The target is a four-helix bundle protein from an unclassified Luteitalea bacterium, and the sequence shown may be just one domain of it. The site combines its N-terminal stretch, a short loop between helices with the residues flanking it, and part of the C-terminal helix.

Target sequence: MLRTLGMGIVRTYQDLEVWQTSIELAVDITRLANQLPQSELYALGLQLRRAAISVPSNIAEGYGRSTRPEYVRFLRIARGSNAEVSSLLIIATRLGYLSEARAARTRETNDRIAAMLTRLLQTLEGR

Starting nanobody (VHH): DVQLQESGGGLVQAGGSLRLSCAASGSVDSLFMMGWWRQAPGKEREFVARIIGKIYAELADSVKGRFTISIDSAENTLALQMNRLKPEDTAVYYCFASDDDRYWGQGTQVTVSS

Structure prediction before any mutation:
């Protein structure tokens, strides 16, 4: 009996929900970083932008790989950068740069990305 | 080590259909990826379609809506159903599979005449 895949057809990494959501995060983080004090533009703000951009970049890189270890490696890097965003948002909030309400919207998106990356990695590593 | 054997290639008129099959020596369920690449004369090998585990399938833009990729676990084969074939689909079609390593078949010729 022929096994039919129950998943959607993708044409490129841009069709992946995890990538699309990580782009939303990178845009939101850029706007958030612009709200930080000017003294942080090249400190906390730069770290936030770099971590947020790294997430979709590594998802795209892994998508282009053709073996399991290669794909998993890039997804793990993306997950690490995703966790870094969470840590940096906590710092910004505790320093008083961001209200809890403003940070919570970004954190919600970041948590969705974390859940998607974890699920994808579990599937790939479950063999 | 996984060995791959393609079949189903041949000559067909434009607008016609062909079904390619790829038999694998190991279990297809243990593989990370299976797919099809093709190479036309004088061109580099190009992606056609792939299935990644239990997660998703991807088709190249040039074949979307015309080609369908599937795995038959009972027959331990990968298939490519090619409909509405065009002369530009003429190429040698290679089965690809991977886990920690990459494996290629020998290729099967598909020729689409106008």
């Amino acid at each position: 009996m022929l096994r039919t895949l129950g998943m959607g057809i993708v044409r490129t990494y841009q069709d992946l929900e995890v990538w699309q959501t990580s782009i939303e995060l990178a845009v939101d983080i850029t706007r958030l970083a612009n709200q930080l004090p000017q003294s942080e533009l090249y400190a906390l703000g730069l770290q936030l932008r770099r971590a947020a951009i790294s997430v979709p970049s590594n998802i795209a890189e892994g998508y282009g790989r053709s073996t399991r270890p290669e794909y998993v490696r890039f997804l793990r890097i993306a997950r690490g950068s995703n966790a870094e965003v969470s840590s940096l948002l906590i710092i910004a909030t505790r320093l008083g740069y961001l209200s809890e309400a403003r940070a919570a919207r970004t954190r919600e998106t970041n948590d969705r990305i974390a859940a998607m990356l974890t699920r994808l990695l579990q599937t790939l590593e479950g063999r | 080590d996984v060995q791959l054997q393609e079949s189903g290639g041949g000559l067909v008129q434009a607008g016609g259909s062909l079904r390619l099959s790829c038999a694998a020596s190991g279990s297809v369920d243990s593989l990370f990826m299976m797919g099809w690449w093709r190479q036309a004369p004088g061109k580099e090998r190009e992606f056609v379609a792939r299935i990644i585990g239990k997660i998703y399938a991807e088709l190249a833009d040039s074949v979307k809506g015309r080609f369908t990729i599937s795995i038959d676990s009972a027959e331990n084969t990968l298939a490519l159903q090619m409909n509405r074939l065009k002369p530009e689909d003429t190429a040698v079609y290679y089965c690809f599979a991977s886990d920690d390593d990459r494996y290629w078949g020998q290729g099967t010729q598909v020729t689409v005449s106008s």

Residues are numbered sequentially along each chain, with no antibody numbering scheme, and CDR1 to CDR3 are the nanobody's variable loops. Every structure and binding outcome here is a computed prediction, with no measured affinity behind it. Each candidate is compared with the working design, the best so far, which at first is the starting nanobody.

## Positions 32 and 102

Which is predicted to bind more strongly, the working design or a candidate with Phe32Tyr and Arg102Lys? The working design, by a wide margin.

Phe32 in CDR1 nestles against the target's Ser66, Thr67, Arg68, Tyr71 and Leu124. Arg102 in CDR3 hydrogen-bonds to target Ser66, lies against Thr67 and forms a salt bridge with Glu70. The candidate cannot be placed reliably, so its contacts are unknown. Tyrosine's hydroxyl may crowd a snug site, and lysine keeps the charge but lacks arginine's broad hydrogen-bonding group. Either edit could be responsible, and both are dropped.

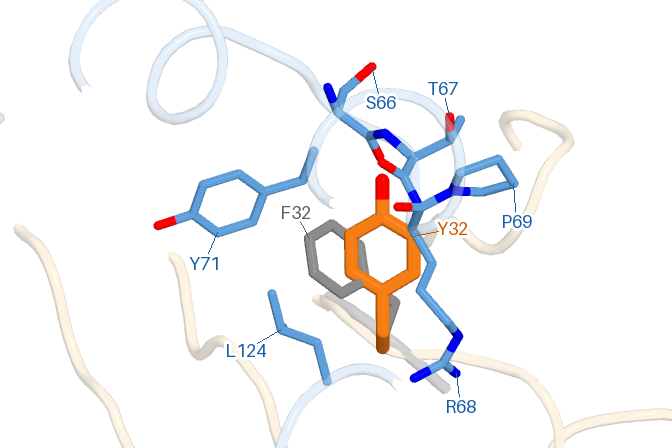
Phe32Tyr is laid onto the earlier design's pose near target Ser66, Arg68, Tyr71 and Leu124, with the old side chain gray, the new one orange and the target's residues blue. In every panel, a dashed line is a polar contact in that particular model; a bond that most other predictions lack is treated as absent in the text.

## Position 57

Does Ala57Tyr raise predicted binding? No, it lowers it.

Ala57 in CDR2 makes a backbone-to-backbone hydrogen bond with target Val10, and no dependable pose emerges with tyrosine. Such a bond needs the two main chains close together, so a large ring may get in the way. Alanine stays.

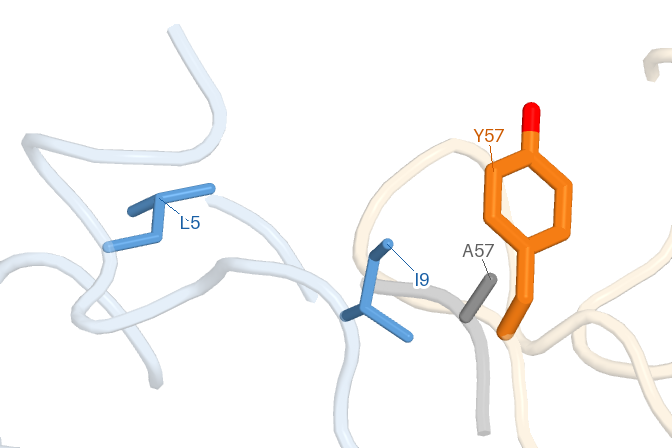
Ala57Tyr is shown with target Leu5 and Ile9.

## Position 58

Is modelled binding preserved, improved or reduced after Glu58Leu? It is sharply reduced.

Glu58 in CDR2 rests against the target's Val10, Arg11 and Tyr63, and hydrogen-bonds to that tyrosine. With leucine, the binder's placement becomes uncertain. Leucine offers a nonpolar surface but no side-chain hydrogen bond and no negative charge beside the arginine, which plausibly explains the loss. Glutamate is retained.

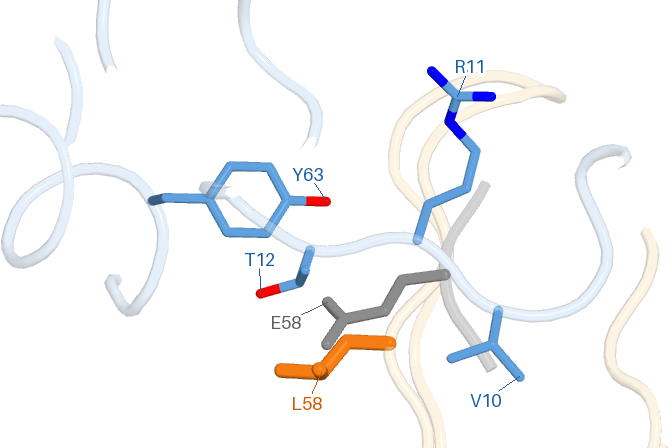
Glu58Leu is shown with target Val10, Arg11 and Tyr63.

## Position 55

Were the binder to carry Ile55Leu, how would it fare? It is predicted to bind better than the working design.

Ile55 in CDR2 sits on a largely nonpolar patch formed by the target's Met7, Leu120, Thr123 and Leu124. Leucine keeps the three helix residues and loses Met7, so added contact does not explain the gain. The two side chains are the same size, but leucine branches farther from the backbone and may fit the helix surface more comfortably. Ile55Leu joins the working design.

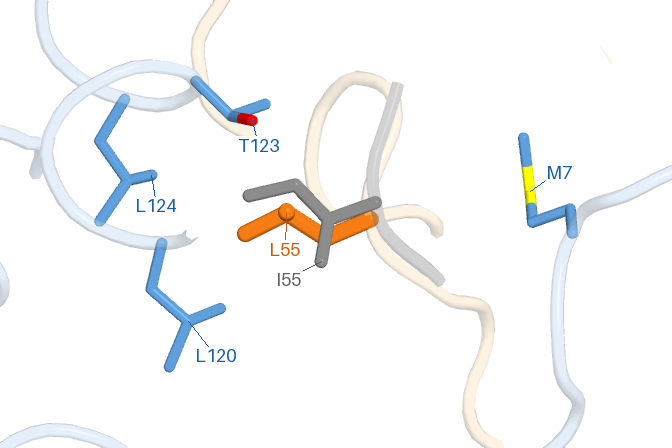
Ile55Leu is shown with target Met7, Leu120, Thr123 and Leu124.

## Positions 30 and 100

Set Ser30Asp with Asp100Glu against the working design: which is expected to bind more strongly? The candidate appears stronger in the prediction.

In CDR1, Ser30 hydrogen-bonds through its backbone to target Arg68, whereas Asp30 only grazes that residue. In CDR3, position 100 leans on target Pro69 as either aspartate or glutamate. The new feature lies next door, where the binder's unedited Asp99 gains a salt bridge with Arg68. A small loop adjustment or the added negative charge may help, but neither edit can take the credit alone. Both are carried forward.

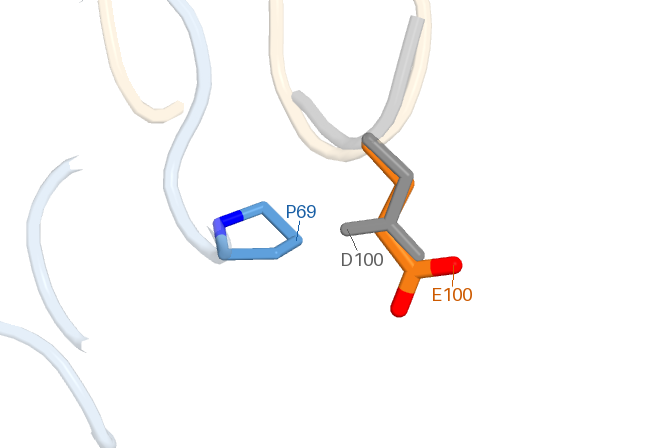
Asp100Glu is shown with target Pro69.

## Position 31

Is Leu31His expected to strengthen binding? No, it is predicted to weaken it greatly.

Leu31 in CDR1 makes only glancing contact with target Arg68, yet the histidine candidate has no trustworthy pose. So faint a contact does not account for the loss. Leucine may help shape the loop that presents the binder's Phe32, and it is kept.

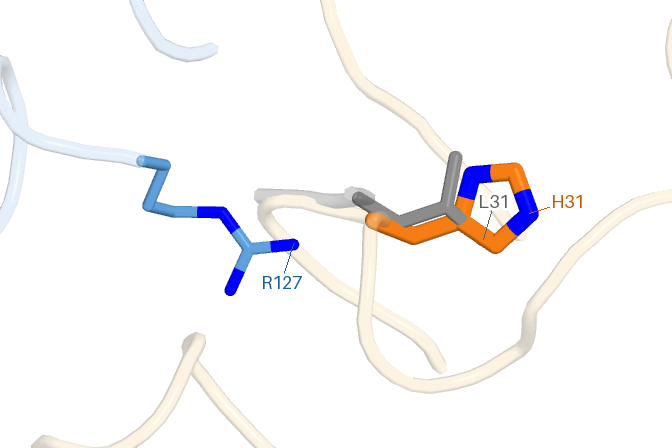
Leu31His is shown with target Arg127.

## Position 59

Does Leu59Ile preserve, improve or reduce predicted binding? It preserves it.

Both side chains at this CDR2 position lie against target Ile9. The isoleucine model also shows a backbone hydrogen bond with target Val10, but leucine makes that bond in the starting design too. Either branched, nonpolar residue seems to suit this spot. With no clear gain, the working design keeps Leu59.

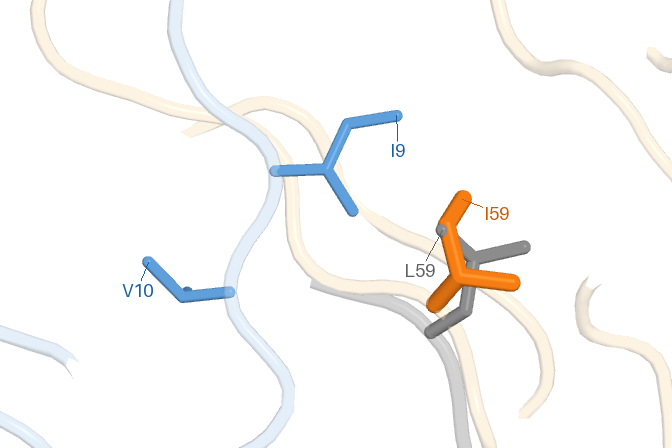
Leu59Ile is shown with target Ile9 and Val10.

## Position 100

How would a binder carrying Glu100Met compare with the working design? It is predicted to bind less well.

Methionine rests on target Pro69 just as glutamate does, so the contacts do not explain the drop. The edit does remove a negative charge near target Arg68 and puts a nonpolar chain in its place, and either could carry a cost. Glu100 remains.

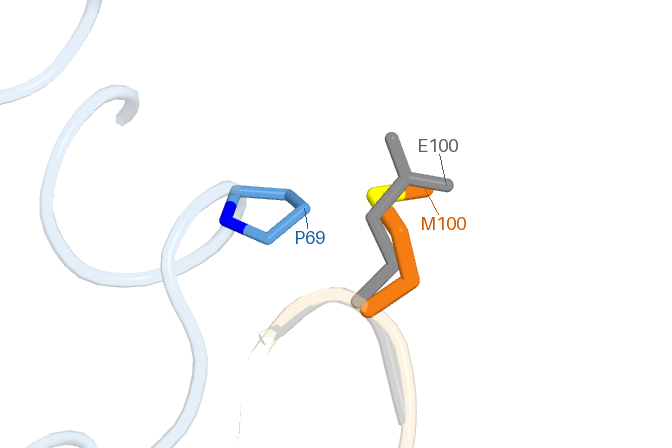
Glu100Met is shown with target Pro69.

## Position 99

Which has the stronger predicted binding, the Asp99Glu candidate or the working design? The working design does.

Asp99 in CDR3 holds target Arg68 with both a backbone-to-backbone hydrogen bond and a salt bridge. Glutamate keeps both and adds some packing against the arginine, so no lost contact accounts for the result. With the backbone already anchored, a longer, more flexible side chain may pay more to reach the same partner. The edit is set aside.

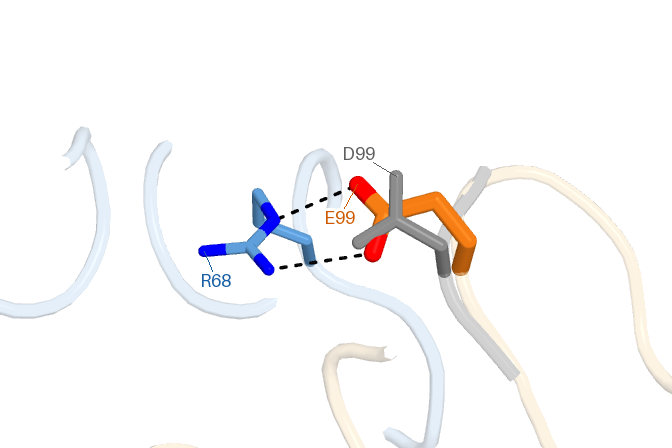
Asp99Glu is shown with target Arg68.

## Positions 50 and 54

Do Arg50Thr and Lys54Leu together raise modelled binding? No, they lower it steeply.

Both positions are in CDR2. Arg50 hydrogen-bonds to the backbone of target Tyr63, while Lys54 just brushes target Thr123. The candidate does not settle into a credible pose. Threonine is probably too short to replace arginine's bond, making that edit the natural suspect, but the pair leaves the cause unresolved. Neither is adopted.

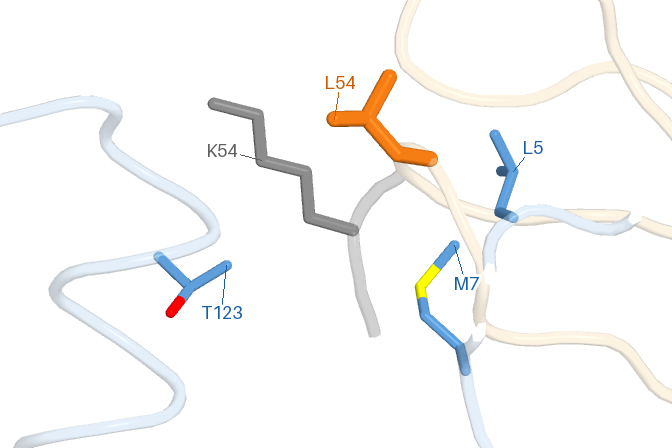
Lys54Leu is laid onto the earlier design's pose near target Leu5, Met7 and Thr123.

## Position 53

Is predicted binding preserved, improved or reduced following Gly53Leu? It is improved.

Gly53 in CDR2 scarcely reaches target Leu5, and leucine has no consistent target contact, so the contacts leave this gain unexplained. Replacing glycine restricts backbone motion, which might steady the loop that carries the binder's Leu55 and Tyr56. Gly53Leu enters the working design.

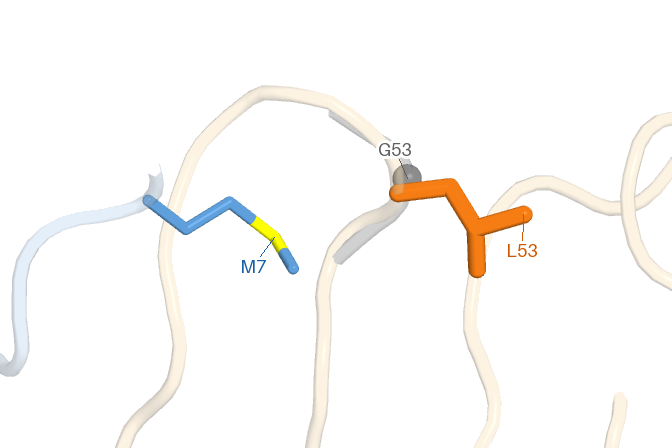
Gly53Leu is shown with target Met7.

## Position 96

If the binder carried Phe96Tyr, how would it fare? Its predicted binding would be weaker than the working design's.

Phe96 in CDR3 presses against target Ser66, whereas tyrosine hydrogen-bonds to that serine's backbone and side chain. Farther away, the binder's Leu55 gains backbone bonds with target Gly6 and Met7, while its Tyr56 stops packing against target Tyr71. Accommodating the hydroxyl may shift the binder enough to cost more than the new bonds return. Phenylalanine stays.

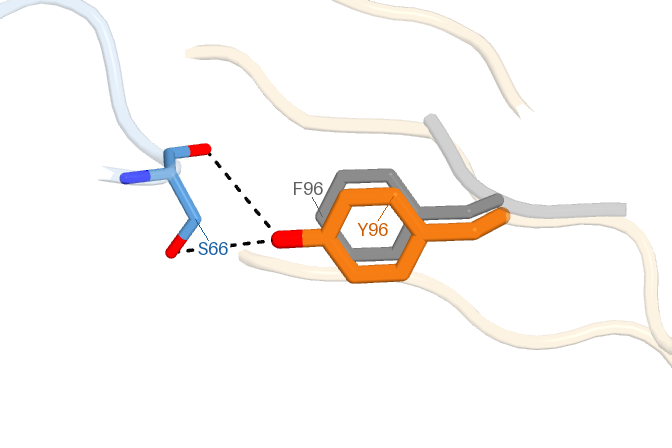
Phe96Tyr is shown with target Ser66.

## Positions 56 and 100

Between the working design and a candidate with Tyr56His and Glu100Asp, which is expected to bind more strongly? The working design, by far.

Tyr56 in CDR2 fits among the target's Val10, Leu16, Tyr63 and Tyr71, and hydrogen-bonds to Tyr71. The smaller histidine reaches only Val10 and Tyr63. Asp100 still meets target Pro69, but the salt bridge between binder Asp99 and target Arg68 disappears.

That bridge first appeared when Glu100 was introduced, which hints that position 100 influences its neighbor. An underfilled pocket and the missing bridge may both contribute, and their shares cannot be separated. Both edits are discarded.

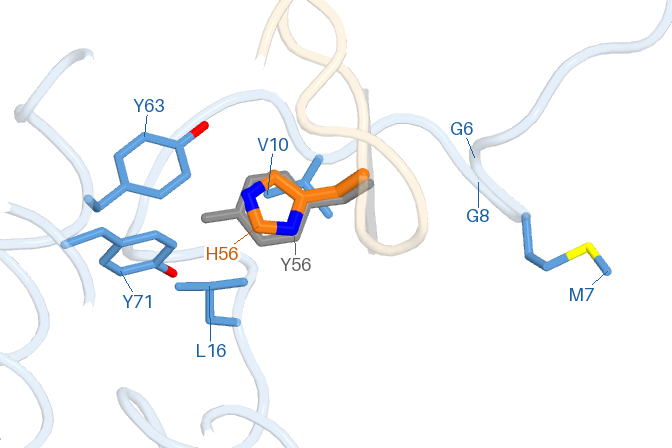
Tyr56His is shown with target Val10, Leu16, Tyr63 and Tyr71.

## Position 33

Does Met33Asn increase computed binding? No, it causes a large drop.

Met33 in CDR1 lies against target Ser66, as do the binder's Phe32 and Phe96. The asparagine candidate yields no reliable arrangement. Although serine is polar, a long nonpolar chain may enclose this part of the target loop better than a short amide can. Methionine is kept.

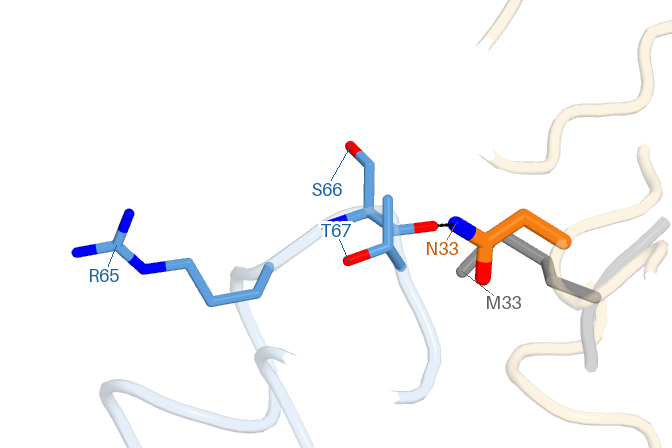
Met33Asn is shown with target Arg65, Ser66 and Thr67.

## Position 99 again

With Asp99Val, is predicted binding preserved, improved or reduced? It is heavily reduced.

Aspartate makes its backbone bond and salt bridge with target Arg68, while the valine candidate cannot be positioned with any certainty. Valine has no charge to offer, and its branching may disturb the loop. Alongside the smaller loss with glutamate, this suggests that both charge and length matter here. Asp99 remains.

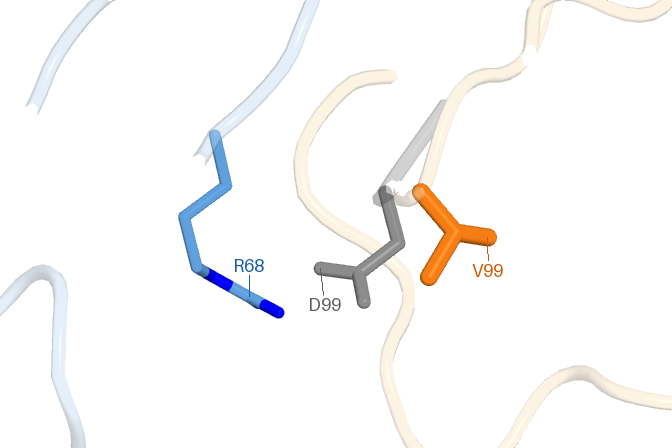
Asp99Val is shown with target Arg68.

## The resulting design

The best design overall carries Ser30Asp, Gly53Leu, Ile55Leu and Asp100Glu. It is predicted to bind far better than the starting nanobody, with moderate confidence in the modelled interface.

Final sequence: DVQLQESGGGLVQAGGSLRLSCAASGSVDDLFMMGWWRQAPGKEREFVARIILKLYAELADSVKGRFTISIDSAENTLALQMNRLKPEDTAVYYCFASDEDRYWGQGTQVTVSS

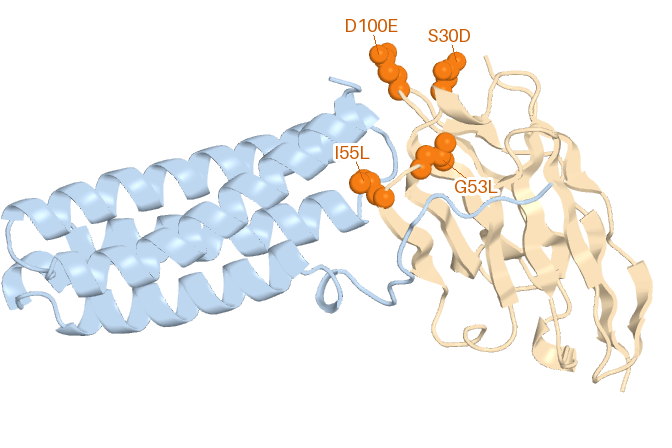
The whole final complex is shown with the target pale blue, the binder pale orange and the side chains that differ from the start as orange spheres.

## What this target wants

Along the target's N-terminal stretch and nearby helices, the predictions favor a closely fitted CDR2. That means leucine at binder position 55 against the C-terminal helix, a small residue at 57, glutamate at 58 beside target Tyr63, and leucine or isoleucine at 59. Leucine is also preferred to glycine at 53, despite having no lasting contact. Tyr56 and Arg50 look worth keeping for their hydrogen bonds, though each was changed only as part of a pair.

Around target Ser66 to Glu70, the predictions favor nonpolar Leu31, Met33 and Phe96 on the binder, with the short acid Asp99 pairing with target Arg68. Glu100 is preferred to methionine and, together with Asp30, improves on the starting residues. Phe32 and Arg102 also carry this part of the modelled interface, though their evidence is again joint.

The predictions argue against a bulky ring at 57, nonpolar replacements for the acids at 58, 99 and 100, a longer acid at 99, and polar groups at 31, 33 or 96. Here, extra contacts or hydrogen bonds are no guarantee of stronger predicted binding.